User: The target is the PanD regulatory factor of Escherichia coli: MKLTIIRLEKFSDQDRIDLQKIWPEYSPSSLQVDDNHRIYAARFNERLLAAVRVTLSGTEGALDSLRVREVTRRRGVGQYLLEEVLRNNPGVSCWWMADAGVEDRGVMTAFMQALGFTAQQGGWEKC

The starting antibody Fv, numbered sequentially along each chain, is: VH: QVQLVQSGAEVKKPGSSVKVSCKASGGTLTNYVNHWVRQAPGQGLEWMGGITTSTGSADYNQRFKGRVTITADESTSTAYMELSSLRSEDTAVYYCARMNILNPFKLTMDYWGQGTLVTVSS VL: DIVMTQTPLSLSVTPGQPASISCRSSQSSKKGKLTRRLHWYLQKPGQSPQLLIYFASKRASGVPDRFSGSGSGTDFTLKISRVEAEDVGVYYCMQNLQLPYTFGQGTKLEIK

Predicted starting complex, target first:
């Protein structure tokens, strides 16, 4: 089975279960989803392993709540998720990833730098 | 509306330390960088550093060479700036300001405290 | 450090006249990114600084449309189409592209 990055526009019953495991702090029904508020997820064997929220405004994009499920052992799921988000939004010239809810800023910085982001106060930026 | 309320003016001797507080009323510090900016009398603005309050990660202007320590207490919605080894040229108004890191389409200091005058004199 | 140089350092303006303030960056290595990281602040007499323009050209909430920002690369301009008495104060450009964040020297605007 193949790891696939998808944009979630509607949530199946299984998607809601998986999202609750990814983001225990959010109710799936409270998540805003429209053309400028998007959710991208990594799917493997019909299950969501990771998710990130995307907010778009003109040529600018923001990422927040990047989370990979603790039970997965697949390396690079988070990297692949973000690479595909950037690739699927080519009209965005500047990206911001907020340092909100990040457990280890040093680890996250190395991760974001490998994706071409630069550390800033309060987050990471790629323009 | 959210207000940043700073501690009162202080008079200090050279060589001592000062700790200025900045409390966010009507909100949280969780998704913000709390910045510190100072202004010597008749002079311009100088960025000192900032802290991402949810993670405790701080960055500093190296001009202060480790004399500045910035901290935050999320439970009280209060950020702190401590400046040590005070000199007369540290006499200034010290401002706190915050940047919403979940609003990527502004990413600058949009709310400021009232300022705290610190006077360093022999 | 990125040095932000403002000109002029002082303006005296008759009410209703336009005003223009220049801000130039010493940026030597960062191509074209400063537009998104260049901001203008106004410090009115006796007050804290307040955000006026962000991302070089976007007005902060509540800022009148007589204020406009422009520029790219290393050269940026703040314009006031018709100066009013309430516009008195010191105007600062600021960059948060690269640590340490830095302000211009400030431009004092006064009414004649």
């Amino acid at each position: 089975m193949k790891l696939t990055i998808i944009r979630l526009e509607k949530f199946s019953d299984q998607d809601r279960i998986d999202l609750q495991k990814i983001w225990p702090e959010y109710s799936p029904s409270s998540l805003q989803v429209d053309d400028n508020h998007r959710i991208y997820a990594a799917r493997f064997n019909e299950r969501l392993l990771a998710a990130v929220r995307v907010t778009l405004s003109g040529t600018e994009g923001a990422l927040d709540s990047l989370r990979v499920r603790e039970v997965t052992r697949r390396r690079g799921v988070g990297q692949y998720l973000l690479e595909e988000v950037l690739r699927n939004n080519p009209g965005v010239s500047c990206w911001w990833m907020a340092d909100a809810g990040v457990e280890d800023r040093g680890v996250m910085t190395a991760f974001m730098q490998a994706l071409g982001f630069t550390a800033q106060q309060g987050g990471w930026e790629k323009c | 509306q959210v207000q940043l309320v700073q501690s009162g003016a202080e008079v200090k001797k050279p060589g001592s330390s000062v700790k200025v507080s900045c409390k966010a009323s009507g909100g949280t510090l969780t998704n913000y960088v709390n910045h510190w900016v100072r202004q010597a009398p008749g002079q311009g603005l100088e960025w000192m550093g900032g802290i991402t309050t949810s993670t405790g990660s701080a960055d500093y202007n190296q001009r202060f060479k480790g004399r500045v320590t910035i901290t935050a207490d999320e439970s009280t919605s209060t950020a702190y700036m401590e400046l040590s080894s005070l000199r007369s040229e540290d006499t200034a108004v010290y401002y706190c300001a915050r940047m919403n890191i979940l609003n990527p389409f502004k990413l600058t200091m949009d709310y400021w405290g009232q300022g705290t005058l610190v006077t360093v004199s022999s | 450090d990125i040095v932000m140089t403002q000109t002029p350092l002082s303006l005296s303006v008759t009410p209703g006249q336009p005003a223009s303030i220049s801000c130039r960056s010493s940026q030597s290595s960062k191509k074209g990114k400063l537009t998104r990281r260049l901001h203008w602040y106004l410090q009115k007499p006796g007050q804290s600084p307040q955000l006026l323009i962000y991302f070089a050209s976007k007005r902060a909430s509540g800022v009148p449309d007589r204020f406009s920002g422009s520029g790219s690369g290393t050269d940026f301009t703040l314009k006031i189409s018709r100066v009013e008495a309430e516009d008195v104060g010191v105007y600062y450009c600021m960059q948060n592209l690269q640590l340490p964040y830095t302000f211009g020297q400030g431009t004092k605007l006064e009414i004649k």

Model: All structures and binding outcomes here are predicted, not measured.

User: What does heavy T52→Y + light K33→I + light R37→N do?

Model: The modelled interaction gets weaker. Originally, heavy T52 rests against target D99, light K33 hydrogen-bonds to the backbone of target C127, and light R37 pairs with target E125. The variant cannot be placed reliably, so no single substitution takes the blame.

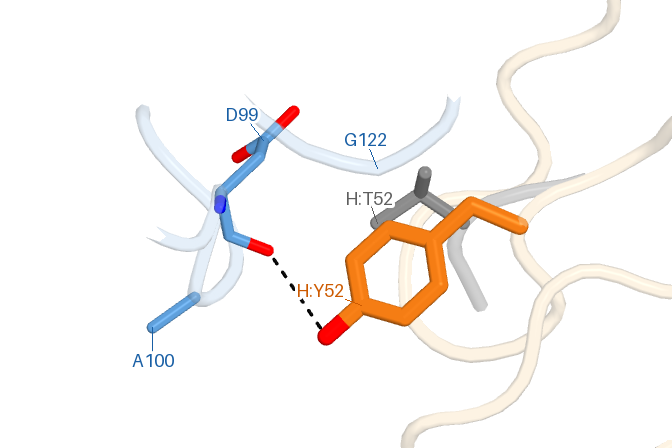
Heavy T52→Y beside target D99, A100 and G122, with the old side chain gray, the new one orange and target residues blue. Dashes in these pictures mark polar contacts in a single prediction; a bond that most other predictions lack is treated as absent in the text.

User: And heavy Y32→W + heavy T53→V + light S29→D?

Model: This is predicted to bind worse than the start. None of the original residues holds a steady contact and the new arrangement is uncertain, so contacts don't explain it.

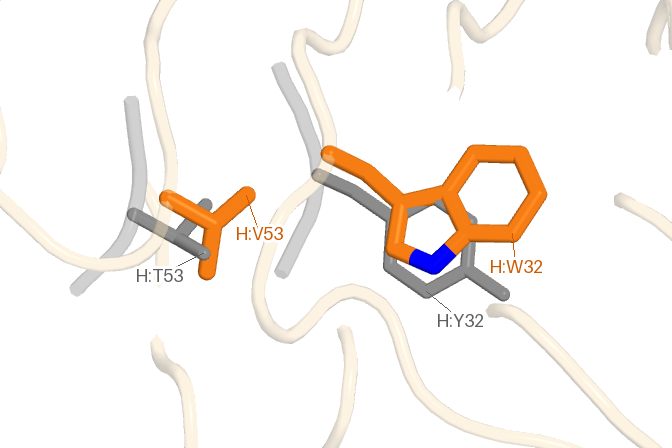
Heavy Y32→W + heavy T53→V, with no target residue close enough to draw.

User: What about light K33→Y alone?

Model: It comes out behind in the prediction, with no dependable binding geometry. The lysine reaches C127 at the target chain's end, a spot that may suit a flexible, positive side chain better than an aromatic ring.

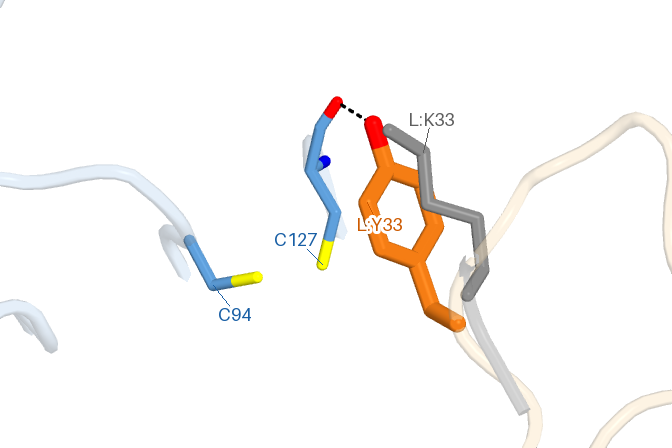
Light K33→Y near target C94 and C127.

User: How does light S29→D + light N96→G + light Q98→E fare?

Model: It is predicted to destabilize the complex. Of the three, only light N96 grazes the target, at Q120, and the new contacts are unclear. Added negative charge may be unwelcome on a chain facing target E60 and E125.

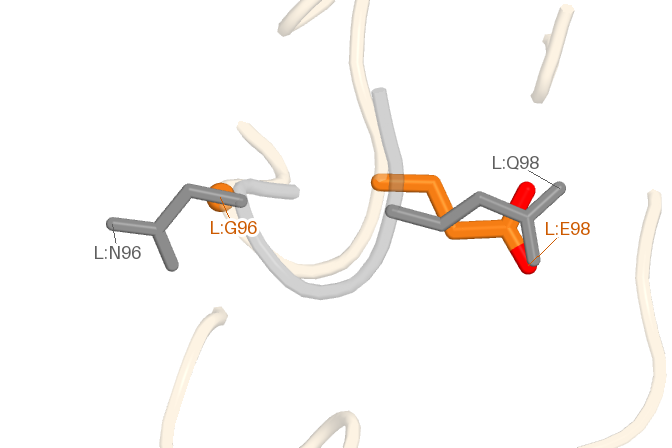
Light N96→G + light Q98→E, with no target residue in drawing range.

User: And heavy G50→N + heavy I101→L?

Model: Predicted binding is worse. Heavy G50 and I101 make backbone hydrogen bonds to target Q121 and W96 respectively, and the isoleucine nestles against target A98, D99 and G122. Leucine's different branching could spoil that fit, but the variant's placement is unreliable and neither substitution is isolated.

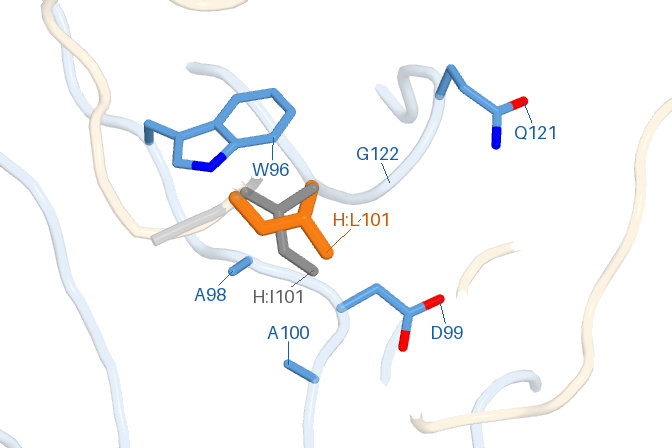
Heavy I101→L among target W96, A98, D99, A100, Q121 and G122.

User: What happens with heavy T52→N + light R37→Y?

Model: The interaction weakens in the model, which finds no convincing docking. Heavy T52 originally touches target D99, and tyrosine cannot reproduce the salt bridge from light R37 to target E125, a plausible cost.

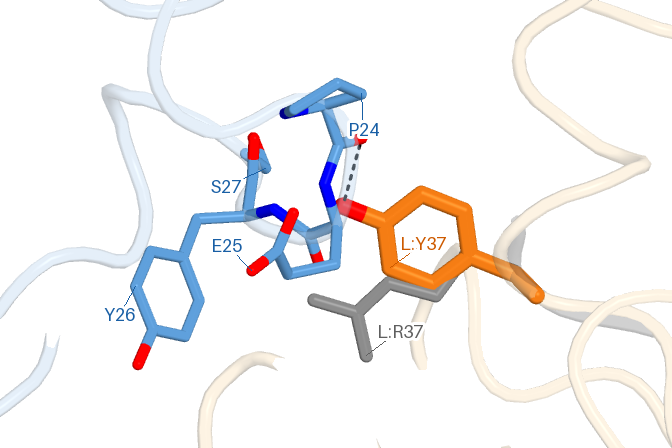
Light R37→Y, with the old binder laid onto the new pose, near target P24, E25, Y26 and S27.

User: And heavy L107→R + light N96→K?

Model: This pair falls behind the start in the prediction. Heavy L107 lies against target W96 and light N96 skims target Q120. Putting a charge into a hydrophobic contact may hurt, though the new structure is too uncertain to tell.

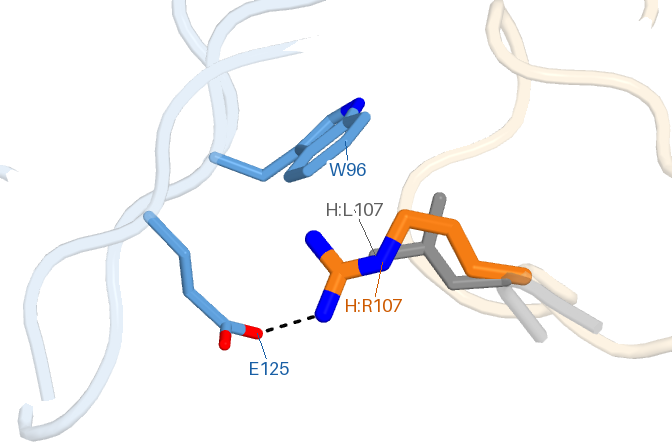
Heavy L107→R beside target W96 and E125.

User: What about heavy T30→R + heavy T55→S + light K58→R?

Model: The modelled interaction gets stronger, making this the best design so far. Heavy T55 only brushes target D99 and V102, whereas serine hydrogen-bonds to D99. Light R58 forms a salt bridge to target E60 that lysine lacks, perhaps through its longer reach. Heavy position 30 has no steady contact either way. Both new bonds may help, and all three substitutions carry forward.

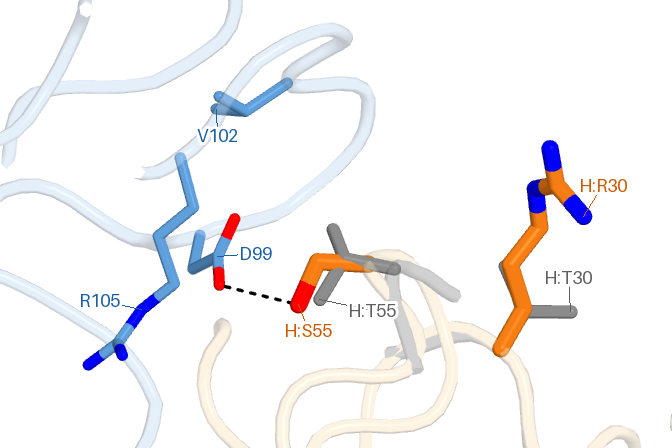
Heavy T55→S + heavy T30→R with target D99, V102 and R105.

User: On that design, what does heavy S54→A + heavy M99→I + light K33→L do?

Model: It is predicted to bind worse. Heavy position 54 and light position 33 give up hydrogen bonds to the target backbone at D99 and C127, leaving nonpolar contacts with A100 and C127. Heavy position 99 loses a faint touch on target Q121. This step cannot separate their effects.

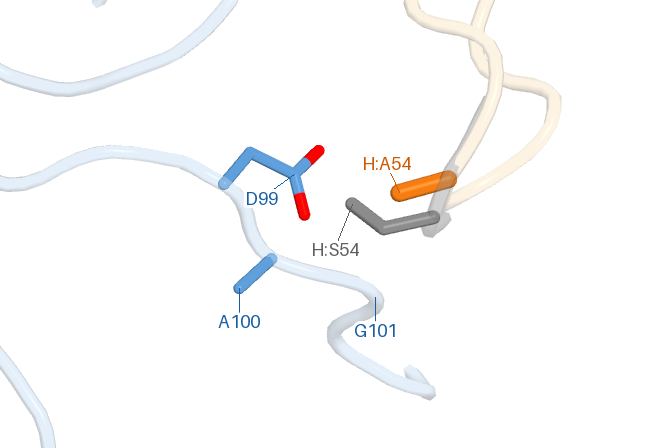
Heavy S54→A beside target D99, A100 and G101.

User: And light N96→S?

Model: Predicted binding is about the same, so it isn't kept. Light positions 96 and 97 let go of target Q120, while heavy H35 and D59 gain hydrogen bonds to target Q121, possibly an even trade.

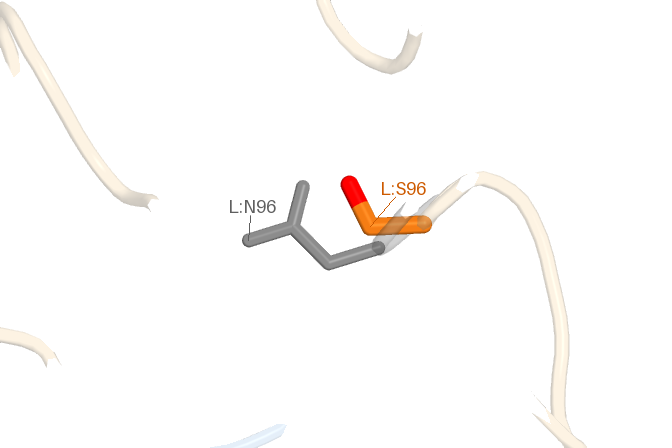
Light N96→S, with no target residue near enough to show.

User: How about heavy A58→T + light K33→R + light T35→P?

Model: It comes out level in the prediction and is set aside. Light R33 exchanges lysine's bond to target C127 for glancing contact with target T118 and Q120; the other two positions make no steady contact. Positive charge may matter more here than that particular bond.

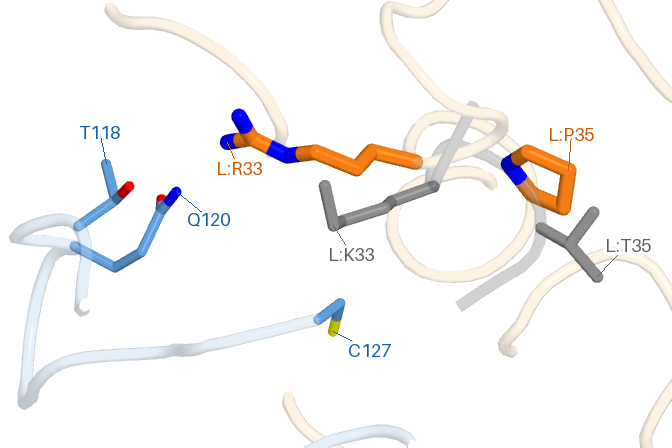
Light K33→R + light T35→P with target T118, Q120 and C127.

User: What does heavy T28→I change?

Model: The modelled interaction is essentially unchanged, and threonine stays. Neither side chain steadily engages the target, although some contacts shift elsewhere.

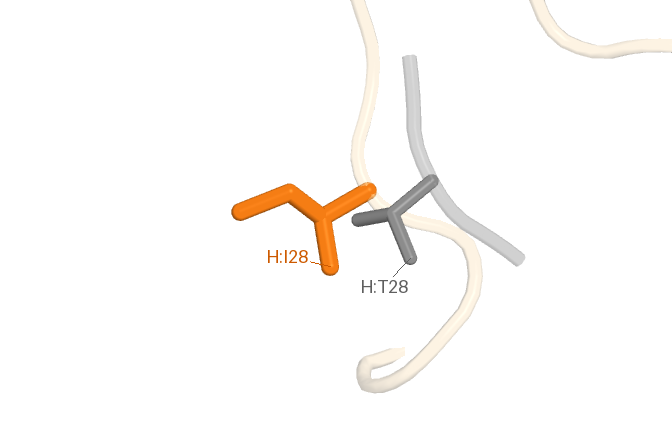
Heavy T28→I, with no target residue within drawing distance.

User: And heavy G50→Y?

Model: The prediction is a near tie, so glycine remains. Its backbone hydrogen bond to target Q121 gives way to tyrosine lying against the same residue, suggesting there is room for a ring but no net benefit.

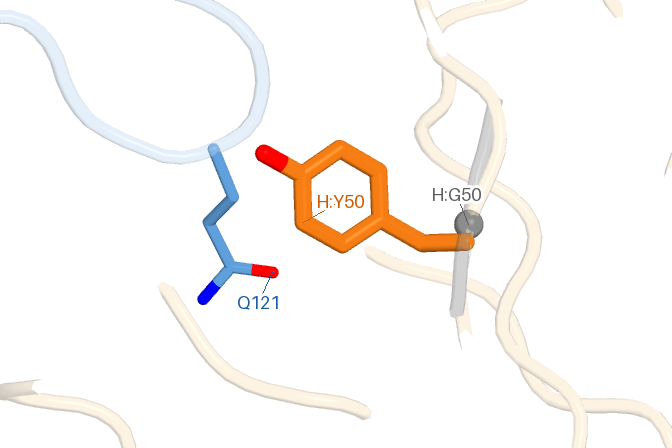
Heavy G50→Y next to target Q121.

User: What about heavy N31→I + heavy P104→V + heavy L107→F?

Model: Together they are predicted to destabilize the complex. Heavy V104 still meets target A62 and W96, and heavy F107 still meets W96. However, heavy position 31 loses its marginal contact with target A100, and the bridge from light R58 to target E60 disappears. Reshaping the hydrophobic patch may disturb its neighbours.

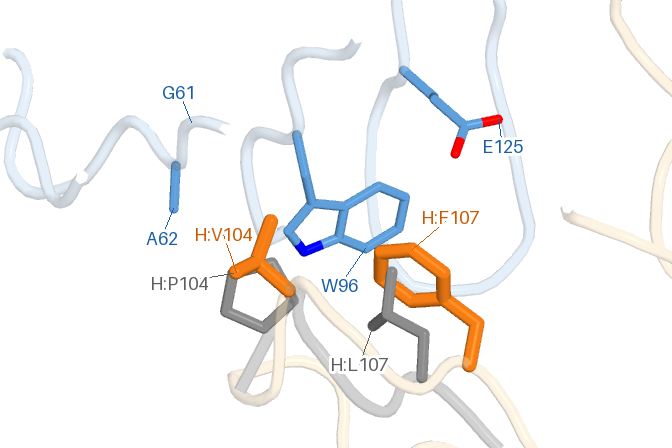
Heavy P104→V + heavy L107→F with target G61, A62, W96 and E125.

User: And heavy M99→T?

Model: It comes out slightly ahead in the prediction and becomes the best design so far. Methionine scarcely reaches target Q121 and threonine has no steady contact, so the contacts leave this small gain unexplained.

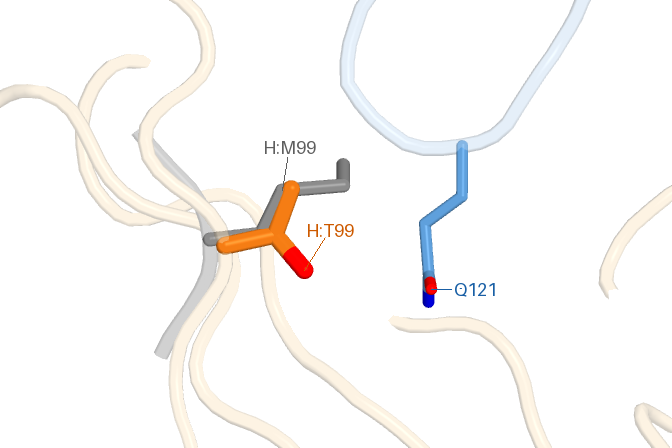
Heavy M99→T near target Q121.

User: What does heavy S54→A + light K30→P do?

Model: This is predicted to bind better, and both are kept. Heavy A54 loses serine's hydrogen bonds to the backbone of target D99 and G101 but stays against A100, while heavy S55 gains contact with target G101. Light position 30 has no steady contact before or after, though proline might stiffen its loop. Since heavy S54→A also appears in a losing step, its own contribution is unclear.

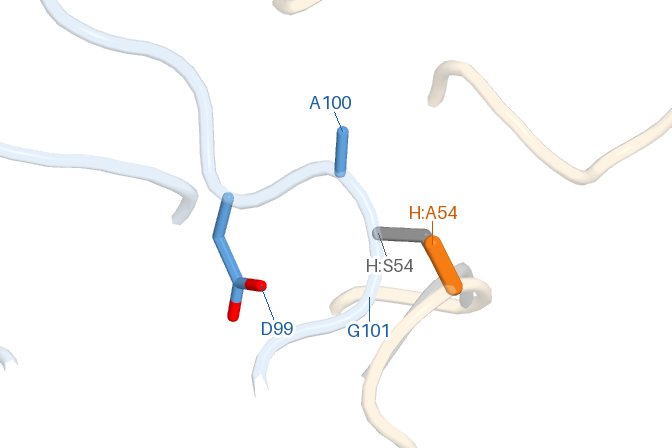
Heavy S54→A alongside target D99, A100 and G101.

User: And heavy I101→H?

Model: The modelled interaction gets far weaker, so isoleucine stays. Histidine keeps the backbone bond to target W96 and adds a bond to the backbone of target D99, but loses contact with target A98. The salt bridge from heavy D59 to target R105 also goes. An extra hydrogen bond apparently cannot replace a well-shaped nonpolar fit.

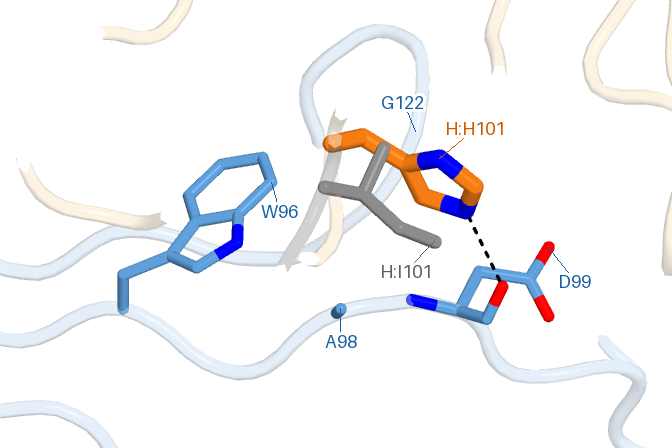
Heavy I101→H among target W96, A98, D99 and G122.

User: Which design is best overall?

Model: It combines heavy T30→R + heavy S54→A + heavy T55→S + heavy M99→T + light K30→P + light K58→R. It is predicted to bind far better than the start, with moderate confidence in its interface: VH: QVQLVQSGAEVKKPGSSVKVSCKASGGTLRNYVNHWVRQAPGQGLEWMGGITTASGSADYNQRFKGRVTITADESTSTAYMELSSLRSEDTAVYYCARTNILNPFKLTMDYWGQGTLVTVSS VL: DIVMTQTPLSLSVTPGQPASISCRSSQSSPKGKLTRRLHWYLQKPGQSPQLLIYFASRRASGVPDRFSGSGSGTDFTLKISRVEAEDVGVYYCMQNLQLPYTFGQGTKLEIK

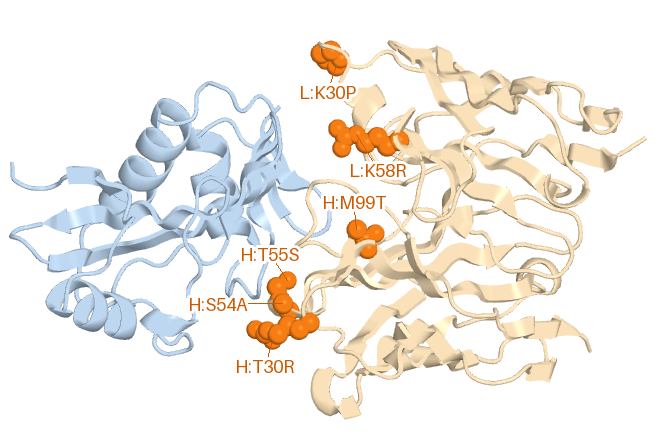
The whole final complex, with the target pale blue, the binder pale orange and side chains that differ from the start as orange spheres.

User: What does this target want from a binder?

Model: The predictions favor a hydrophobic centre: heavy I101 against target A98 and G122, heavy P104 and L107 on target W96, and heavy F105 by target S57 and E60. Around it they favor complementary charges, with light R36 and R58 at target E60, light R37 at target E125, and heavy D59 at target R105. Small side chains at heavy 52, 54 and 55 follow the target's D99–G101 loop, while heavy V33, heavy G50 and light Y101 surround target Q121.

The clearest things to avoid are histidine at heavy 101 and tyrosine at light 33, where lysine or arginine seems preferable. Less certainly, because those substitutions come in groups, the predictions also argue against replacing light R37, adding acidic residues to the light loops, or altering the residues that cover target W96.